User: The target is a Myb-like domain-containing protein from Trichoderma, possibly just one domain of it: MGGKTWSRQEERFFWRTIVPQSPKAVKPSDRVHDWKVCAEIMQQEMGVNARRKYSKLMLFEHYFQNVQTGHKSPCAREFVVEHKRALGEFRKRTSGGL

The starting minibinder has 77 residues: MKTRKEKRKELKAVLKEEAKKIEKELGVTISDKIIAYLLRIAMSKPNPSPEDAREVADDYKEYLELKLDELEEEENQ

This is the structural model for those sequences.
Amino acid sequence: MGGKTWSRQEERFFWRTIVPQSPKAVKPSDRVHDWKVCAEIMQQEMGVNARRKYSKLMLFEHYFQNVQTGHKSPCAREFVVEHKRALGEFRKRTSGGL
Amino acid sequence: MKTRKEKRKELKAVLKEEAKKIEKELGVTISDKIIAYLLRIAMSKPNPSPEDAREVADDYKEYLELKLDELEEEENQ
């Protein structure tokens, strides 16, 4: 239904609540949910007005496209920048910038 | 200092090596088209390195694992 564009509400919840508990959480110890559980939490939060049926593959692909490929979802930019900054800071502390 | 052409050749070799491991582990075939796609992503990084290529390959493996799990779930319904 909600097709190709995620709303700002979807992006805020995904990047600020889902990702920090997902397999892509910055700290390994925070990775408490797999993508299946993440999809269930996402679906519950959006409720009856959800624009789409969330799946583990859809959430992973959304992360990958925005973080790795340079594709930028219209409402995701500030959240993606925030995530990448945290990831870079963590990698500096733990690996000396390798 | 390596040229961009030399880096591309090196990262392609890393991706091919990683792809062989994935094919063996998951029982899938990874086409040259996919290798080229992953290479383009790895080479898009500010200072492309073998670690960038490995990270991109790891992400692709995760994609495949999720896809395979999805297919298995459909069979069990």

Where do they meet?

Reply: The site is mostly helical, with hydrophobic target residues W35, L57, F60 and F64 among polar ones such as K24, K56, E61, Q68 and R91. The binder reaches it with I41 on helix 2, K45 in the following loop, and one face of helix 3. All structures and effects here come from a prediction model, and none is confirmed by experiment. Each trial edits the best design so far, the reference, and is compared with it.

User: What does Y63L do to the binder?

Reply: It is predicted to be helpful. On helix 3, the tyrosine lies against target L57, F60 and E61. Leucine keeps the last two, while binder K67 takes up L57. A few contacts elsewhere disappear, but a smaller, purely nonpolar side chain may fit better beside the target's F60 ring. Y63L enters the reference.

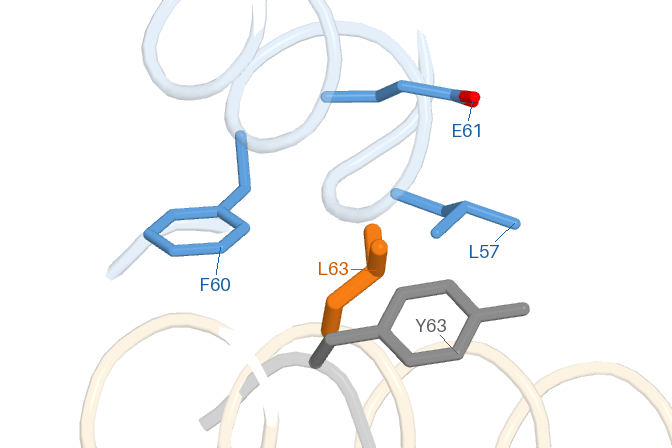
Y63L beside target L57, F60 and E61, with the old side chain gray, the new one orange and target residues blue. Dashes in these pictures mark polar contacts in a single prediction; some don't hold up in repeat predictions, and the text doesn't count them.

User: What about D59N+E70D?

Reply: The modelled interface deteriorates sharply. Binder D59, on helix 3, forms a salt bridge with target K24 and a hydrogen bond with Q68. Neutral asparagine makes only a hydrogen bond to K24 and merely rests against Q68. Farther along the helix, position 70 only grazes the target with either residue. The lost charge is the likelier cause, though this pair cannot establish that.

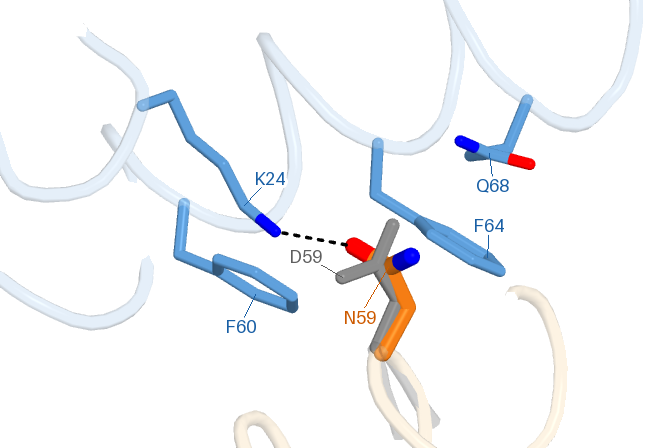
D59N with target K24, F60, F64 and Q68.

User: And Y37W+E62T?

Reply: This pair comes out ahead in the prediction. On helix 2, a tyrosine that only brushes the target becomes a tryptophan resting on target F64. On helix 3, threonine gives up the glutamate's hydrogen bond to target W35 but stays against F60. A larger ring and one less charge could both suit this aromatic surface, so the credit cannot be divided. Both edits join Y63L in the reference.

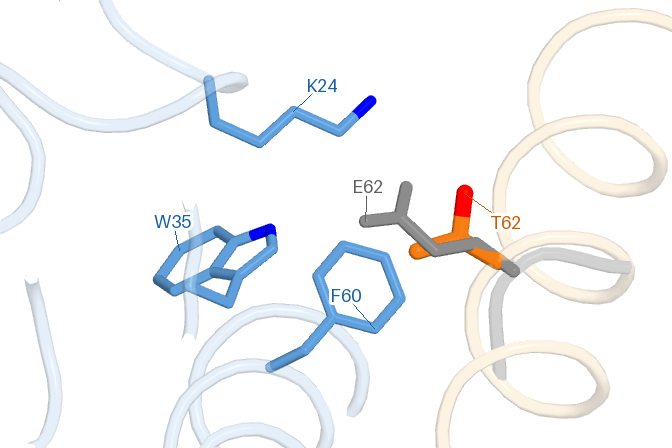
E62T near target K24, W35 and F60.

User: How does L63I+L66W fare?

Reply: It is inferior by the score. Both helix 3 residues touch more of the target, isoleucine adding F64 and tryptophan adding W35. However, binder D69 and E73 lose their salt bridges to target K56. The bulky ring or the branched isoleucine may shift how the helix sits, so extra contact need not mean a better fit.

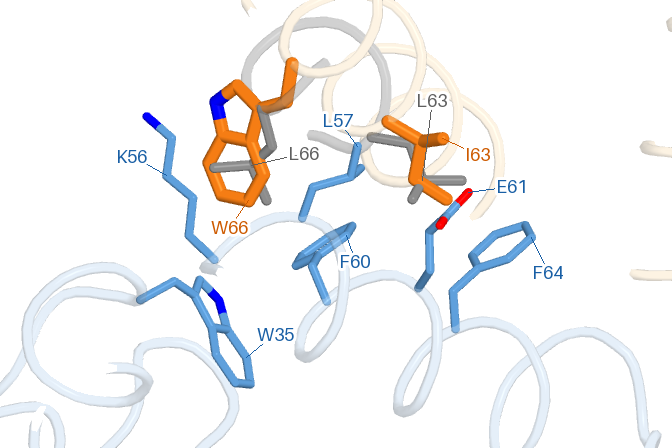
L63I+L66W among target W35, K56, L57, F60, E61 and F64.

User: What happens with E25A+E70D?

Reply: The pair is predicted to be harmless, with no gain either. Position 25, on helix 1, has no lasting contact with the target, and the shorter aspartate at 70 still reaches target L57. The reference stays.

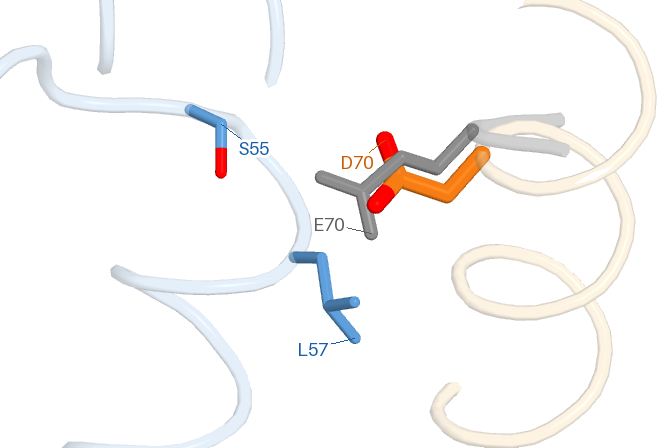
E70D beside target S55 and L57.

User: And V28I+S31T?

Reply: The modelled interface is essentially unchanged. Each edit adds one carbon in the loop between helices 1 and 2, where neither position engages the target before or after.

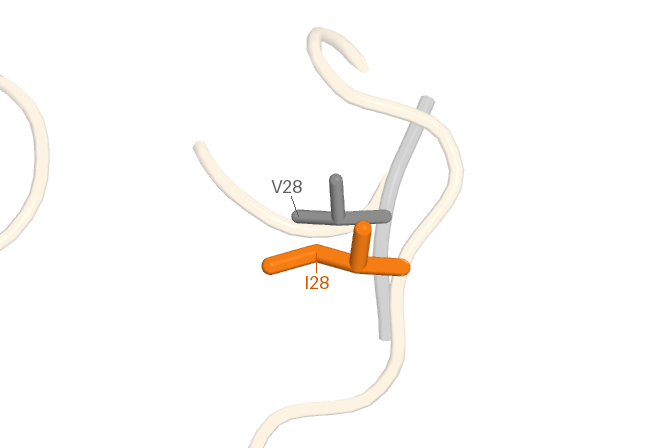
V28I, with no target residue close enough to draw.

User: What does L66Y do?

Reply: It comes out level in the prediction. Tyrosine keeps the leucine's contacts with target K56, L57 and F60 and adds W35. Binder E70 gains a hydrogen bond to target S55, while binder E73 loses its salt bridge to K56. There seems to be room for a ring here, but no net reward.

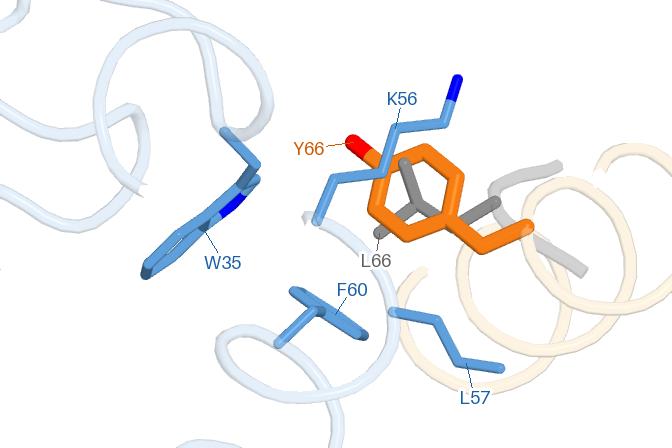
L66Y with target W35, K56, L57 and F60.

User: How about I41Q+L66W?

Reply: This is predicted to be very harmful. Binder I41 nestles against target F64, Q68 and T69. Glutamine leaves F64 and T69 and hydrogen bonds to the backbone of target V67 and Q68, while binder K45 loses its own bond to the Q68 backbone. Tryptophan again reaches target W35, and the salt bridge from binder D69 to K56 again breaks. A polar residue at 41 may unsettle the pose, but L66W has now appeared in two losing pairs and could share the blame.

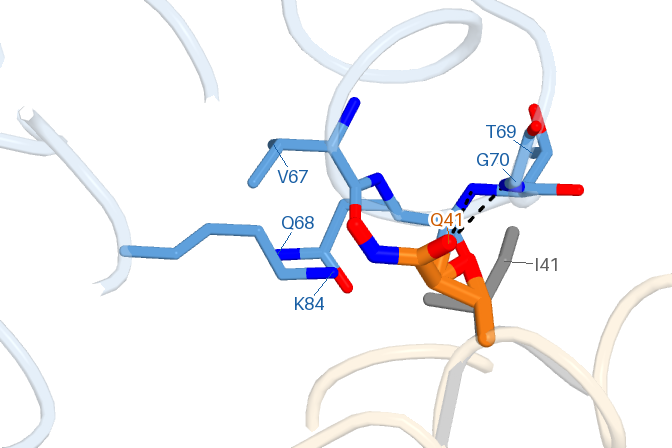
I41Q near target V67, Q68 and T69, with the old binder laid onto the new pose.

User: And E55Q+L63F?

Reply: The design falls behind in the prediction. On helix 3, the salt bridge from position 55 to target R91 becomes a hydrogen bond. Phenylalanine at 63 touches target L57 and F60 but leaves E61. Its ring recalls the starting tyrosine, which fares worse than leucine, although either edit could be responsible.

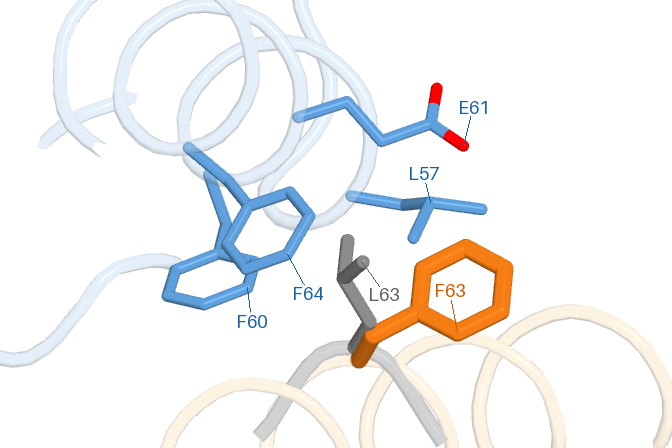
L63F among target L57, F60, E61 and F64.

User: What comes of E70D+E74L?

Reply: The score hardly distinguishes it from the reference. Aspartate at 70 now just skims target L57. Position 74, near the end of helix 3, has no consistent partner, so the leucine finds no target surface to cover.

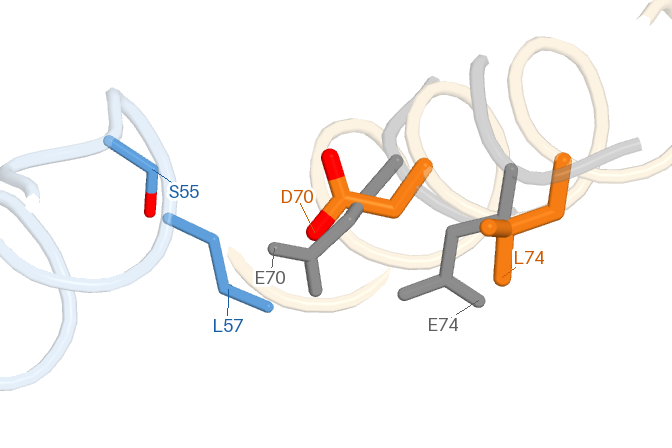
E70D+E74L near target S55 and L57.

User: And E70D alone?

Reply: It is predicted to make no real difference. Aspartate stays against target L57, and the loss of the salt bridge from binder E73 to target K56 carries no evident cost. This points to D59N as the cause of the large drop with D59N+E70D, although that trial has an earlier reference.

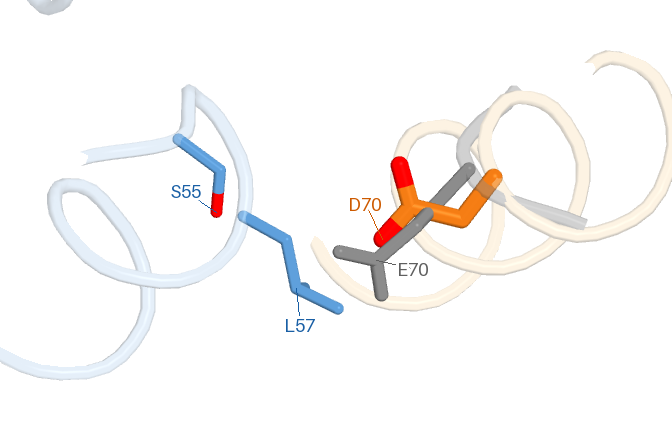
E70D next to target S55 and L57.

User: What does W37I+E55Y do?

Reply: The modelled interface holds about steady. Isoleucine at 37 loses touch with target F64, and tyrosine at 55 lies against target R91 in place of the salt bridge. Aromatic rings often sit well against arginine, which may compensate. Neither original contact looks indispensable, though opposing effects could be cancelling.

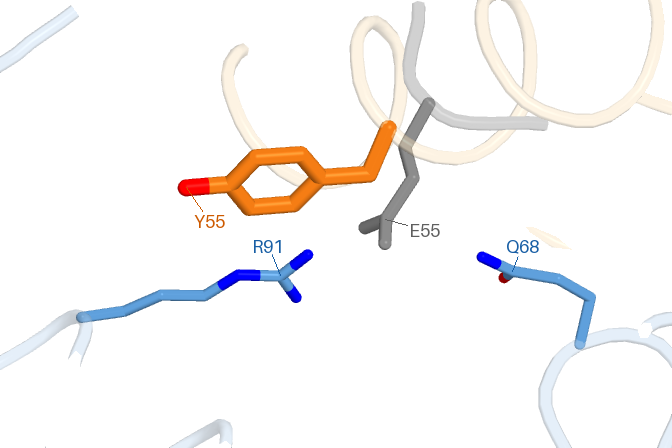
E55Y with target Q68 and R91.

User: How does K45S+L66I turn out?

Reply: It is far inferior by the score. From its loop, binder K45 hydrogen bonds to both the backbone and the side chain of target Q68. The short serine loses both bonds, whereas isoleucine at 66 keeps the same three partners as leucine. That suggests the lysine matters, but its edit is not isolated.

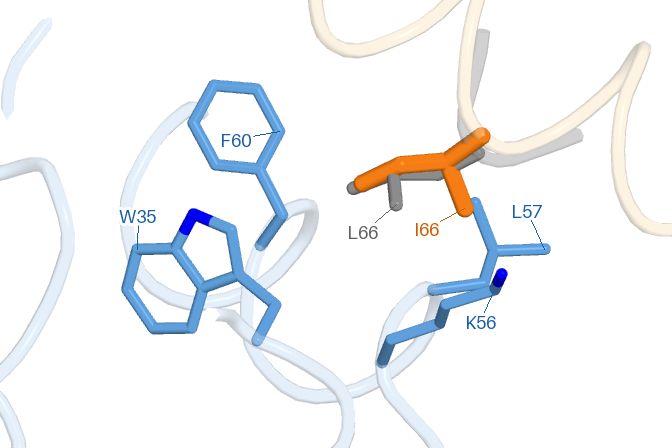
L66I with target W35, K56, L57 and F60.

User: What about E23S?

Reply: It is predicted to be harmless. This helix 1 position makes no sustained contact with the target as either glutamate or serine, so removing the charge gains nothing.

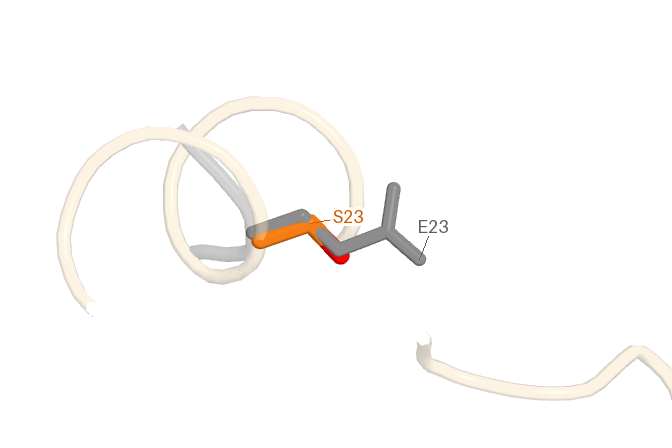
E23S, with no target residue near enough to show.

User: And K20P+I34Q?

Reply: The pair finishes about even in the prediction. Neither position, on helices 1 and 2 respectively, engages the target, though binder K45 gains a hydrogen bond to the backbone of target V67. Proline tends to disrupt helices, and an unchanged interface says little about the binder's own stability.

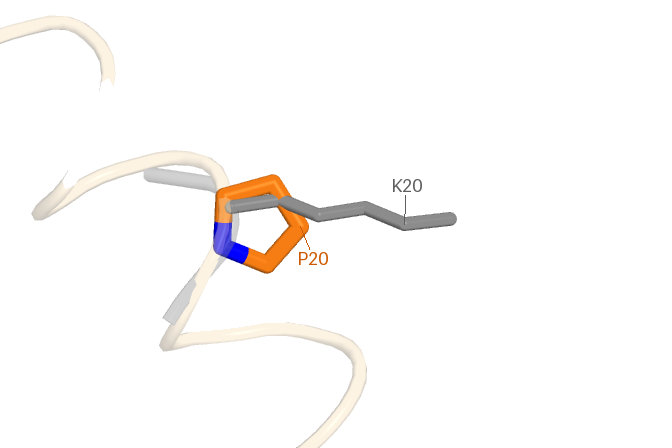
K20P, with no target residue within drawing range.

User: What happens with I41V+D59E?

Reply: The modelled interface deteriorates badly. Valine at 41 keeps only target T69, losing F64 and Q68. Glutamate at 59 preserves the salt bridge to target K24 but loses the hydrogen bond to Q68, which binder E55 now supplies. The extra carbon may prevent one carboxylate from serving both partners, though the smaller valine could contribute too.

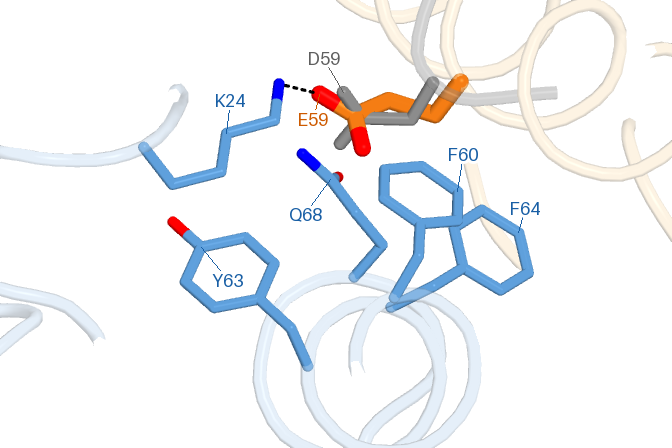
D59E among target K24, F60, Y63, F64 and Q68.

User: And I41V on its own?

Reply: It comes out level with the reference in the prediction. Valine loses target F64 but keeps Q68 and T69, which appears to be enough. The preceding drop therefore probably comes from D59E, alone or in combination. Both replacements for D59 lose the hydrogen bond to target Q68, suggesting that length matters as well as charge.

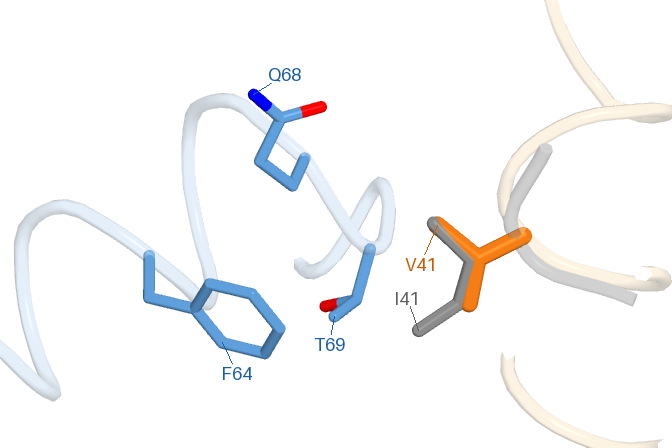
I41V beside target F64, Q68 and T69.

User: How does L66Y+E70W fare?

Reply: It is neither superior nor inferior by the score. Tyrosine again adds target W35, and binder E73 again loses its salt bridge to K56. Tryptophan at 70 touches only target L57, as glutamate does, so its extra bulk seems to go unused.

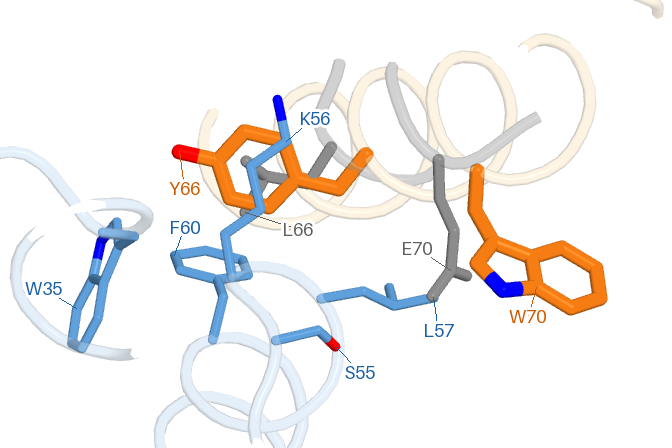
L66Y+E70W with target W35, S55, K56, L57 and F60.

User: And K67G+E70Q?

Reply: These helix 3 edits are predicted to have little effect. Glycine at 67 nearly loses target L57, while glutamine at 70 stays against it and binder L66 picks up target W35. This edge of the interface appears to need neither charge.

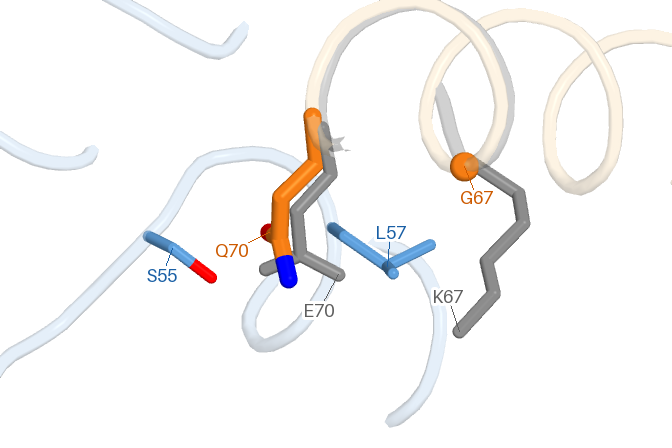
K67G+E70Q near target S55 and L57.

User: Which design is best overall?

Reply: The reference carrying Y37W+E62T+Y63L comes out far ahead of the start in the prediction, and its interface is modelled with confidence. Its sequence is: MKTRKEKRKELKAVLKEEAKKIEKELGVTISDKIIAWLLRIAMSKPNPSPEDAREVADDYKTLLELKLDELEEEENQ

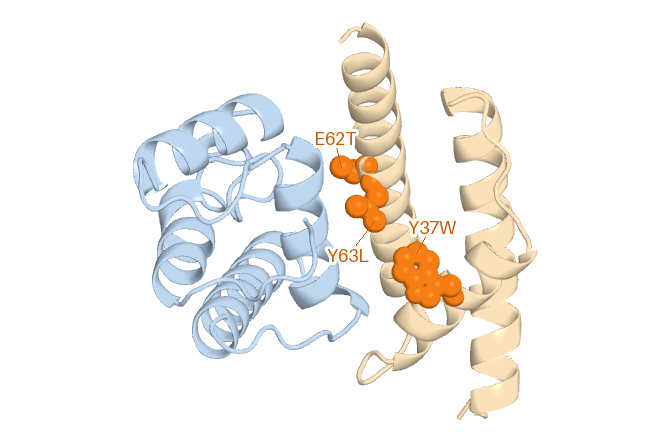
The final complex, with the target pale blue, the binder pale orange and side chains that differ from the start as orange spheres.

User: What does this target want from a binder?

Reply: The predictions favor a nonpolar face over target L57, F60 and F64, with well-placed polar groups around it. Leucine at binder position 63 gives the one isolated gain. Position 66 takes leucine or tyrosine, and 41 takes isoleucine or valine. W37 and T62 help as a pair, although W37 appears replaceable.

Among polar residues, the predictions favor aspartate at 59, linking target K24 and Q68, and probably lysine at 45, which also holds Q68. These are inferences from paired edits. Binder positions 55, 67 and 70 are more permissive, and the edits away from the interface bring no predicted gain.

The changes to avoid are neutralizing or lengthening D59 and putting tyrosine at 63. Glutamine at 41, serine at 45, isoleucine or phenylalanine at 63, and tryptophan at 66 also warrant caution, though each appears only in losing pairs and is never judged alone.